The target is a STAS domain-containing protein from Mycobacteriaceae.

Target sequence: MYGNPSFDCAGAQIHAVCRQLATVVTVDGTIDDTNIERVSALARRFVLTEKPFVLDLSGVTSAAGQLISMLYDVDESCFHADVEWSVIASDAVARVLRASGVSFPVAESVPEALHQFADNIDQRRRLLPLLTKKTA

Starting nanobody (VHH) sequence: EVQLVESGGGLVQAGGSLRLSCAASGFTESLFYMGWYRQAPGKQRVVVASIRPSGTTYYPDSVKGRFTISRDNAKNTVYLQMNSLKPEDTAVYYCAKYAWEGINLYLHWGQGTQVTVSS

A model of the two together, with the target as the first chain:
């Protein structure tokens, strides 16, 4: 039975959907210091080679500052898998990002993230770390 | 106002070493995504090192094993240790800070520091 796995992590519910252009992991509920390590580990299991990754946090209603460490861990996993990723932020997540002063690839929606991944494939801009690209 | 100021460049004999520094100011965030690039006359600017927020580093094969990027968050400074220098390492070296704006990646550049390696 291969489907869209779902997990409950002490106040967070995690769903994964393997789509044609990307894997989408959705987290709903609360991310705090009691569940952050489990949430991070479960989400990162779905980072696959040759398949972009979307972390959809739009359903996160409460987030602790430890969220930033989870985003670094996802970034690291995607770097090692040589794939792009994006995160969708809720208001709660956006507040944490703003307070931290650290930037991540934040998309406004899953469709926007998928559109960007499709564009990058068409332009053959891949296999190099995004942080090594020159900007226009 | 974002400012990156490189220092530590100069003339060095082949086989020698130099340590470049990049002092950052005007950022509201710590030095997380940083890189060193170089540009030889008539060539494109290319990456020689980068460091991610996790501390994971990247080096192209041309400098791997000879160059080391590091950072000191307390001093808001990023370093490039360059060992076993070769004449082909001669270039202007630039510090860069990576920043995301939405899904778009931008680089903020320093002014550059000259490194010349004589034979």
């Amino acid at each position: 039975m291969y489907g869209n796995p779902s997990f409950d992590c002490a106040g967070a519910q995690i769903h994964a959907v393997c789509r044609q252009l990307a894997t989408v992991v959705t987290v709903d509920g609360t991310i705090d210091d009691t569940n952050i390590e489990r949430v991070s580990a479960l989400a990162r299991r779905f980072v696959l080679t040759e398949k972009p990754f979307v972390l959809d946090l739009s359903g996160v209603t409460s987030a602790a500052g430890q969220l930033i460490s989870m985003l670094y861990d996802v970034d690291e996993s995607c770097f090692h898998a040589d794939v792009e990723w994006s995160v969708i932020a809720s208001d709660a997540v956006a507040r944490v990002l703003r307070a931290s002063g650290v930037s991540f690839p934040v998309a406004e929606s899953v469709p926007e993230a998928l559109h960007q991944f499709a564009d990058n494939i068409d332009q053959r801009r891949r296999l190099l770390p995004l942080l090594t690209k020159k900007t226009a | 106002e974002v400012q990156l100021v490189e220092s530590g460049g100069g003339l060095v004999q082949a086989g020698g070493s130099l340590r470049l520094s990049c002092a950052a100011s005007g950022f509201t965030e710590s030095l997380f995504y940083m890189g060193w690039y170089r540009q030889a006359p008539g060539k494109q600017r290319v990456v020689v090192a980068s460091i991610r927020p996790s501390g994971t580093t990247y080096y192209p094969d041309s400098v791997k094993g000879r160059f080391t990027i590091s950072r000191d968050n307390a001093k808001n400074t990023v370093y490039l240790q360059m060992n076993s220098l070769k004449p082909e390492d001669t270039a202007v070296y630039y510090c860069a800070k990576y920043a995301w704006e939405g899904i778009n990646l931008y680089l903020h550049w320093g002014q550059g520091t000259q490194v010349t390696v004589s034979s």

All structures and binding outcomes described here are computed predictions, not measurements.

The first variant, W100I, replaces a tryptophan in the binder's CDR3 that lies against target Ser103, Phe104 and Pro105 and hydrogen bonds to Ser103 through its backbone. Computed binding goes down sharply, and no reliable bound arrangement emerges. Isoleucine is hydrophobic too, but it probably cannot cover this target loop as the broad indole ring does.

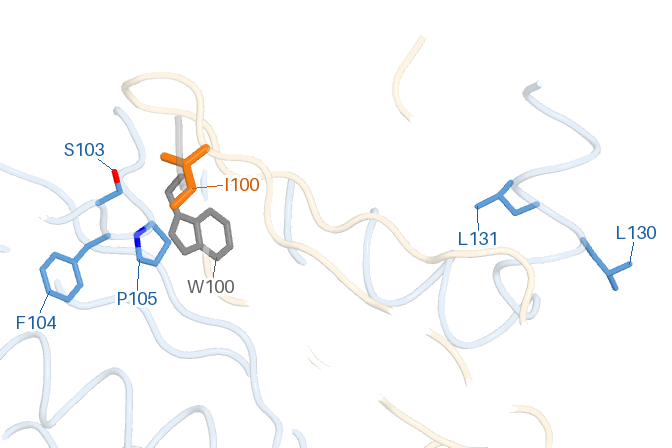
W100I is shown beside target Ser103, Phe104 and Pro105, with the old side chain in gray, the new one in orange and target residues in blue. Here and below, any dashes link polar atoms that lie close in one sampled model; only those that persist from model to model count as bonds in the text.

S54N alters a CDR2 serine that hydrogen bonds to Glu76 on a target helix. The predicted effect is strongly negative, leaving the nanobody without a well-defined placement. Asparagine can also donate a hydrogen bond, so the result suggests that the short reach and geometry of the hydroxyl matter here.

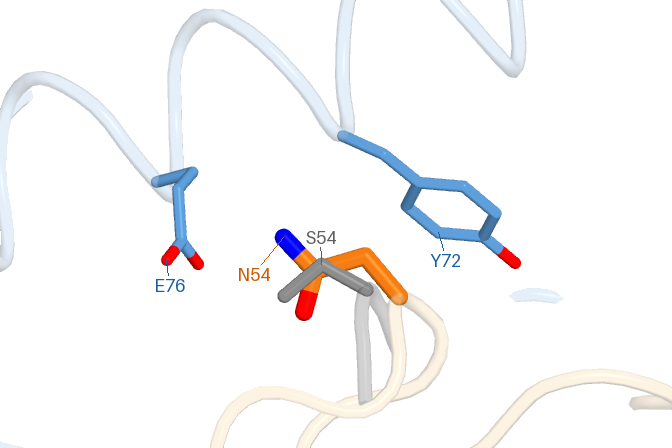
S54N is overlaid on the parent's pose, next to target Tyr72 and Glu76.

In the same binder loop, R52A removes an arginine that forms a salt bridge with target Asp75 and rests against Phe79. Predicted affinity is far lower. The complex cannot be modelled with confidence, plausibly because alanine supplies neither the positive charge for the carboxylate nor the long side chain that meets the aromatic ring.

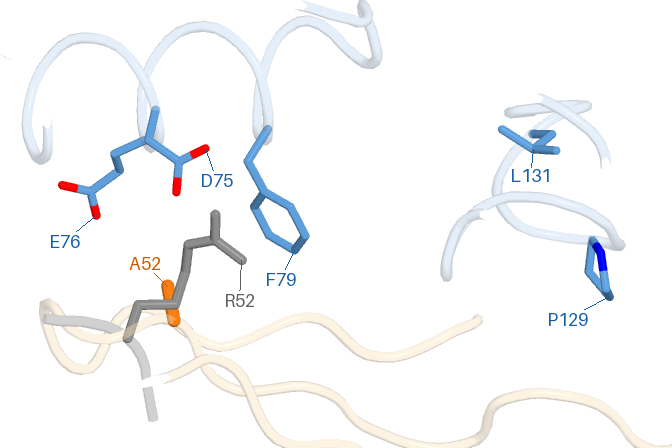
R52A is shown with target Asp75, Glu76 and Phe79.

F32Y/A99T combines substitutions in CDR1 and CDR3. Binder Phe32 has no consistent contact with the target, and Ala99 only grazes target Ser103. The pair is predicted to strengthen binding, and this variant becomes the parent sequence. Tyr32 now packs against target Tyr72, while Thr99 remains as marginal as the alanine. The added aromatic contact is a reasonable explanation, although neither substitution is tested alone.

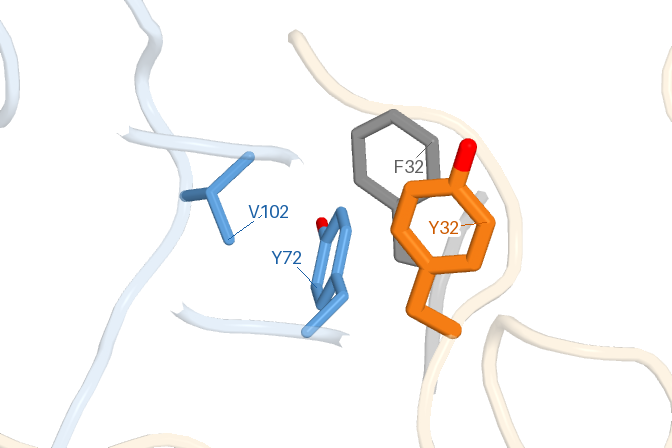
F32Y is shown near target Tyr72 and Val102.

R52W/T99S changes the lightly engaged Thr99 together with Arg52. In the current parent sequence, this arginine pairs with target Asp75 and Glu76, leans on Phe79 and hydrogen bonds to the backbone of Leu130. Computed binding falls steeply, and no dependable pose is found. Tryptophan offers a large packing surface but no charge for the acidic pair. That reading agrees with R52A, though a contribution from T99S cannot be excluded.

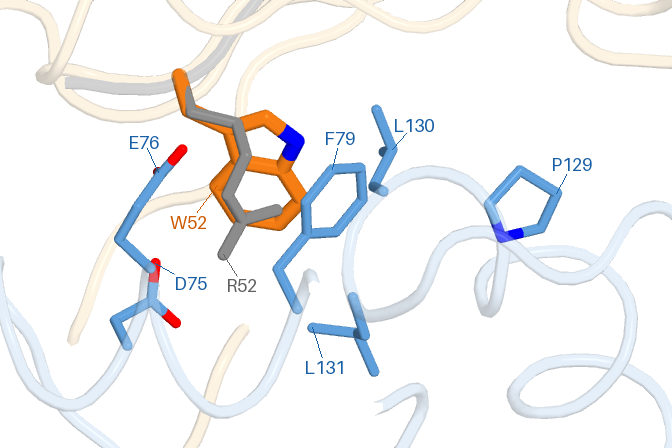
R52W is superimposed on the parent's pose, among target Asp75, Glu76, Phe79 and Leu130.

I103T puts a smaller, more polar residue in CDR3, where Ile103 contacts target Ala107, Glu112 and Gln116 and shares a main-chain hydrogen bond with Val106. Predicted affinity is lower. Threonine still reaches Ala107 and Gln116 but loses Glu112 and the bond to Val106. Elsewhere, binder Tyr58 gains a contact with target Lys134, and binder Tyr32 leaves target Tyr72. The larger nonpolar side chain may help seat CDR3 so that the backbones can pair.

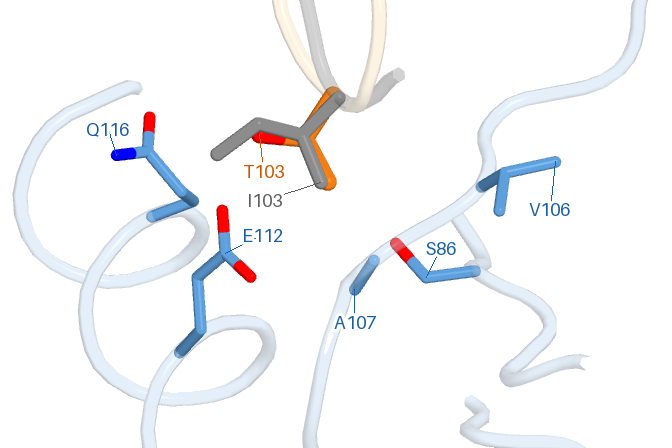
I103T is shown with target Val106, Ala107, Glu112 and Gln116.

Y58M/I103N replaces the same isoleucine along with CDR2 Tyr58, which sits against target Pro129 and Lys133. The variant is predicted to weaken binding greatly, and its position on the target is uncertain. A polar amide at binder position 103 would be expected to pack poorly, in line with the threonine result, but its effect cannot be separated from the loss of the tyrosine ring.

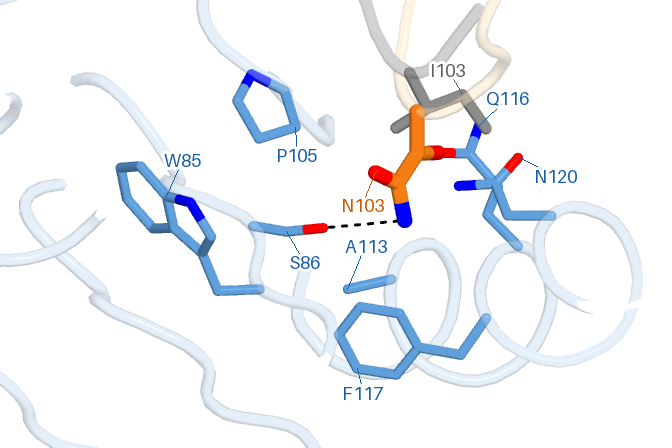
I103N is shown with target residues including Ser86, Pro105 and Gln116.

T56R lengthens a CDR2 residue that hydrogen bonds to target Glu76 and touches Phe79. Computed binding goes down by a wide margin, with no trustworthy complex to inspect. Although a positive charge might seem suited to the glutamate, binder Arg52 already engages it. Another arginine probably crowds this part of the helix while removing a well-placed hydroxyl.

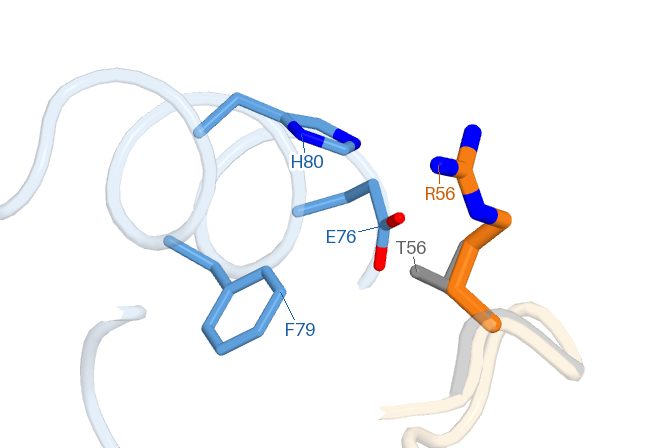
T56R is laid onto the parent's pose beside target Glu76, Phe79 and His80.

E29V/Y33V introduces two valines into CDR1. Binder Glu29 contacts target Val102, while Tyr33 lies against target Tyr72 and Asp75 and hydrogen bonds to the latter. The predicted effect is positive, and both substitutions enter the parent sequence. Neither valine makes a lasting contact, but the nanobody shifts. Binder Leu31 now touches target Val102 and hydrogen bonds through its backbone to Tyr72. Binder Tyr32 trades its packing against Tyr72 for a hydrogen bond to the backbone of target Gly101, and framework Val47 parts from target Pro129. The benefit thus appears indirect, perhaps from a better seating of CDR1, and cannot be assigned to either valine alone.

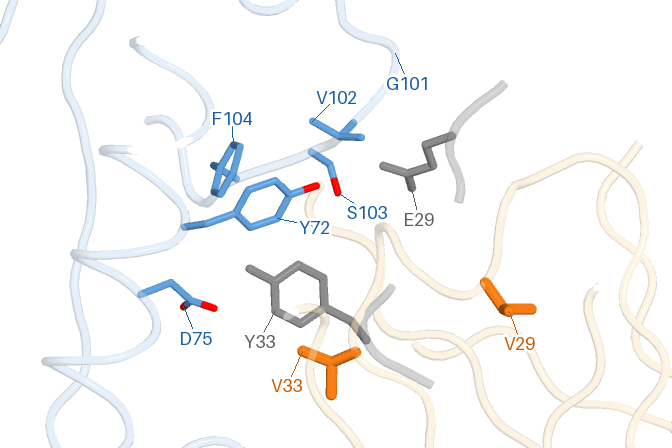
E29V/Y33V is shown with target Tyr72, Asp75, Gly101 and Val102.

T56F places an aromatic ring where binder Thr56 hydrogen bonds to target Glu76. Predicted affinity is much lower. Phenylalanine packs against target Glu76, Phe79 and His80, and the altered pose brings binder Tyr58 onto Phe79. However, the threonine's hydrogen bond is gone, as are those from binder Leu31 to target Tyr72 and from binder Tyr32 and Arg52 to the target backbone. As with T56R, a bulky residue seems to disturb the fit more than its extra surface can repay.

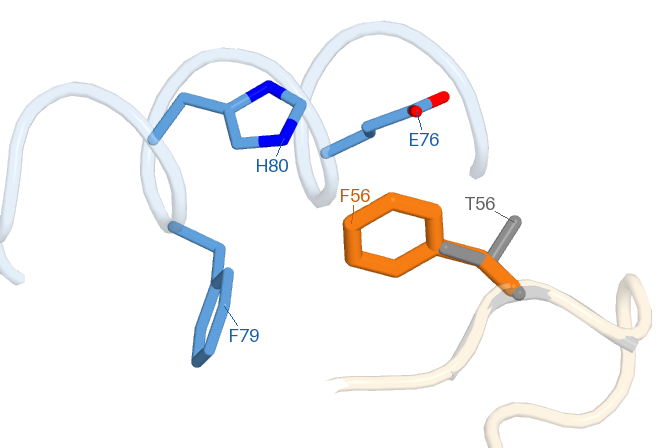
T56F is shown with target Glu76, Phe79 and His80, with the parent binder laid onto the variant's pose.

Y58D exchanges the CDR2 tyrosine, now resting on target Lys133, for a short acidic residue. Computed binding goes up, and the substitution is carried forward. Asp58 contacts target Phe79, while binder Val47 and Ser50 both gain packing against target Leu130. The smaller side chain may let that target loop approach more closely. Its negative charge may also suit the nearby Lys133, although no salt bridge is seen.

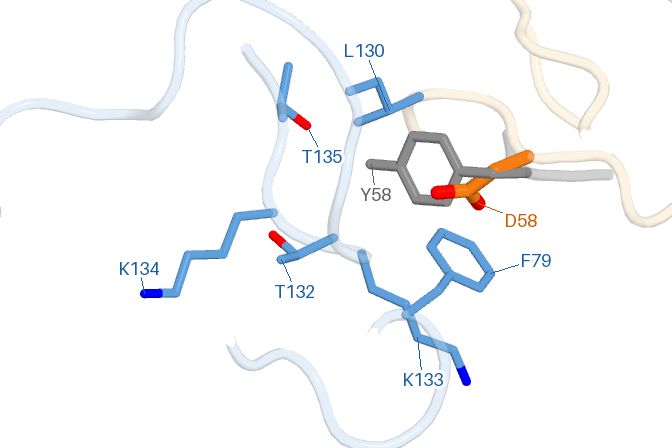
Y58D is shown with target Phe79, Leu130, Lys133 and Lys134.

R52V/T99Y shortens one binder side chain and enlarges another. Arg52 holds target Asp75 and Glu76 by salt bridges, bonds to the Asp75 backbone and contacts Phe79, whereas Thr99 merely brushes target Ser103. The predicted effect is severely negative, and no convincing pose results. Valine cannot reproduce the arginine's polar interactions, which is the likeliest cause given R52A, though the added tyrosine could also interfere.

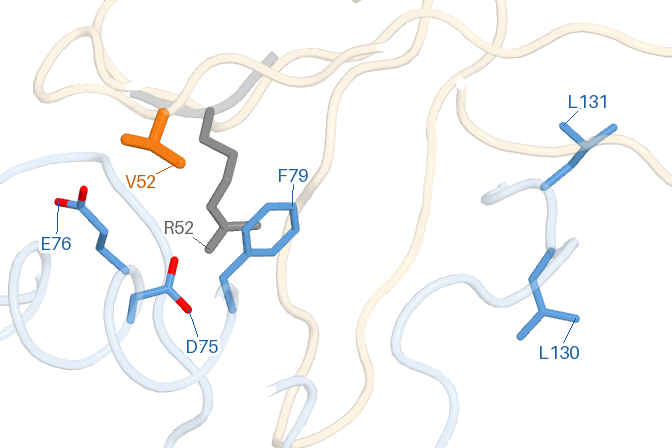
R52V is shown beside target Asp75, Glu76 and Phe79.

D58K reverses the charge of the CDR2 aspartate that touches target Phe79. This substitution is predicted to weaken binding substantially. Lysine keeps the Phe79 contact, but the nanobody moves, and its Val47, Ser50 and Tyr98 all lose their packing against target Leu130. A long cationic side chain may repel or displace the loop bearing target Lys133, consistent with the preference for aspartate over tyrosine.

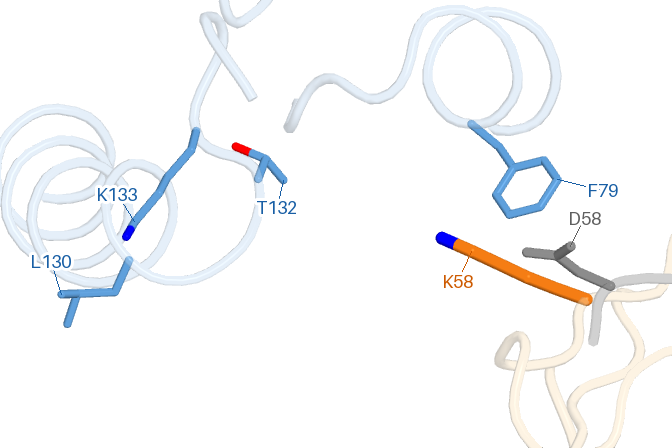
D58K is shown with target Phe79, Leu130 and Lys133.

Y32Q/G102M alters two binder residues that bond to the target's main chain: Tyr32 to Gly101, and CDR3 Gly102, through its own backbone, to Val106. Computed binding goes down. Met102 preserves the backbone bond and adds packing against Val106, while Gln32 only skims target Gly101, Val102 and Ser103. Loss of the tyrosine's hydrogen bond may outweigh the new packing, or replacing glycine may strain CDR3; this variant does not distinguish the two.

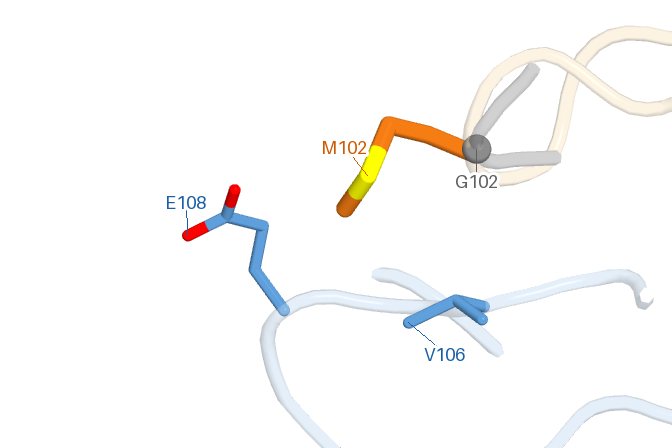
G102M is shown near target Val106 and Glu108.

Y98F/W100N changes two aromatic residues in CDR3. Tyr98 lies against target Leu130 and Leu131 and hydrogen bonds to the Leu130 backbone, and Trp100 now spans target Ser103, Phe104, Pro105 and Leu131. Predicted affinity is far lower, with no reliable placement of the binder. Phenylalanine lacks the bonding hydroxyl, and asparagine lacks most of the indole's surface. W100I suggests that losing the tryptophan could suffice, so the cost of Y98F remains unknown.

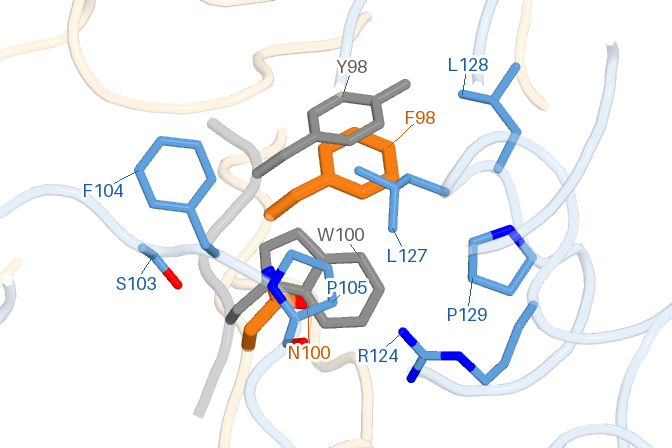
Y98F/W100N is shown with target residues including Ser103, Phe104, Pro105 and Pro129.

R52H substitutes histidine for the binder arginine that bridges target Asp75 and Glu76 and lies on Phe79. Computed binding drops markedly. Histidine still touches these residues, hydrogen bonding to Asp75 and to the Glu76 backbone, but the salt bridges disappear. In the shifted pose, binder Ser54 gains packing against Glu76, while Val47 and Ser50 lose target Leu130 and Trp100 loses target Leu131. Hydrogen bonds from a shorter, mostly neutral side chain apparently cannot replace arginine's charge and reach.

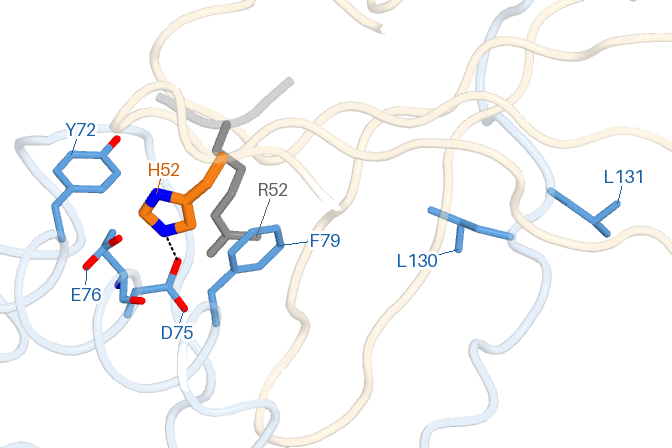
R52H is shown among target Asp75, Glu76, Phe79, Leu130 and Leu131.

Y32T/L105Y replaces the CDR1 tyrosine bonded to the backbone of target Gly101 and a CDR3 leucine that packs against target Leu131. The predicted effect is strongly negative. Thr32 makes no persistent contact, and Tyr105 meets target Leu128 instead of Leu131. The binder repositions, separating its Ser50 from target Leu130 and its Trp100 from Leu131. Both the missing CDR1 bond and the looser packing around these leucines may contribute.

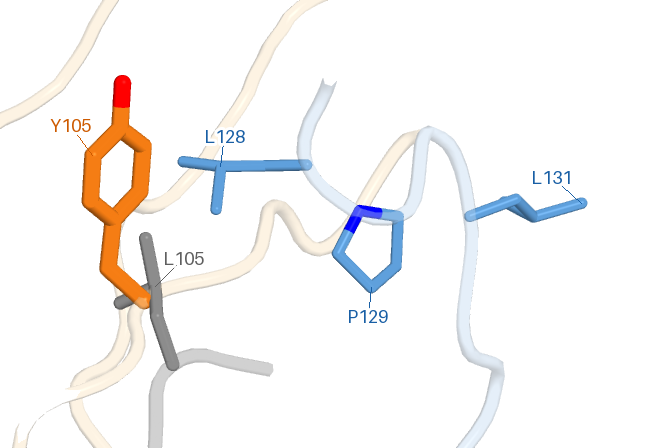
L105Y is shown with target Leu128, Pro129 and Leu131.

The best-ranked variant of the series is E29V/F32Y/Y33V/Y58D/A99T. Its computed binding is far better than that of the starting nanobody, and its interface is modelled with confidence.

Final sequence: EVQLVESGGGLVQAGGSLRLSCAASGFTVSLYVMGWYRQAPGKQRVVVASIRPSGTTDYPDSVKGRFTISRDNAKNTVYLQMNSLKPEDTAVYYCAKYTWEGINLYLHWGQGTQVTVSS

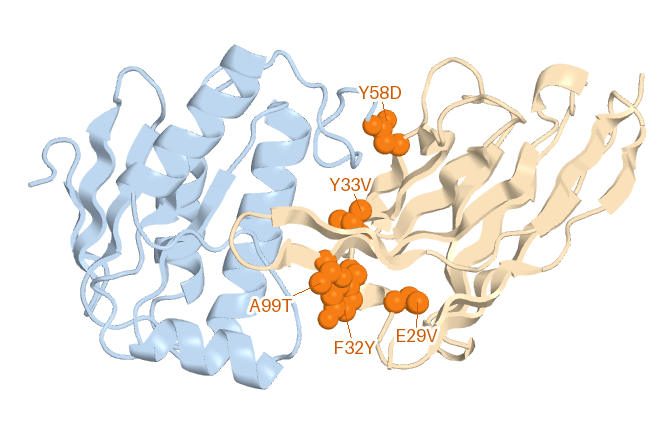
The whole final complex is shown with the target in pale blue, the binder in pale orange and the side chains that differ from the start as orange spheres.

Against this target, the predictions favor a binder whose CDR2 closely matches the helix carrying Asp75, Glu76 and Phe79. That means arginine at binder position 52 for the acidic pair, and small hydroxyl-bearing residues at 54 and 56 for Glu76. Aspartate is the preferred residue among those tried at 58, where it accompanies packing of binder Val47 and Ser50 against target Leu130.

In CDR3, the predictions favor tryptophan at 100 to cover target Ser103 through Pro105, nonpolar isoleucine at 103, and backbone pairing of positions 102 and 103 with target Val106. Binder Tyr98 and Leu105 against the target's leucine-rich loop, Tyr32 reaching target Gly101, glycine at 102 and valines at 29 and 33 also belong to the preferred arrangement, although their support comes only from paired substitutions.

The changes to avoid, as predicted, are removing the charge at binder position 52, enlarging 54 or 56, placing lysine at 58, shrinking 100 and making 103 polar. Added local packing does not improve computed binding in the variants where it comes at the cost of the hydrogen bonds and salt bridges made by Tyr32, Arg52 or Thr56.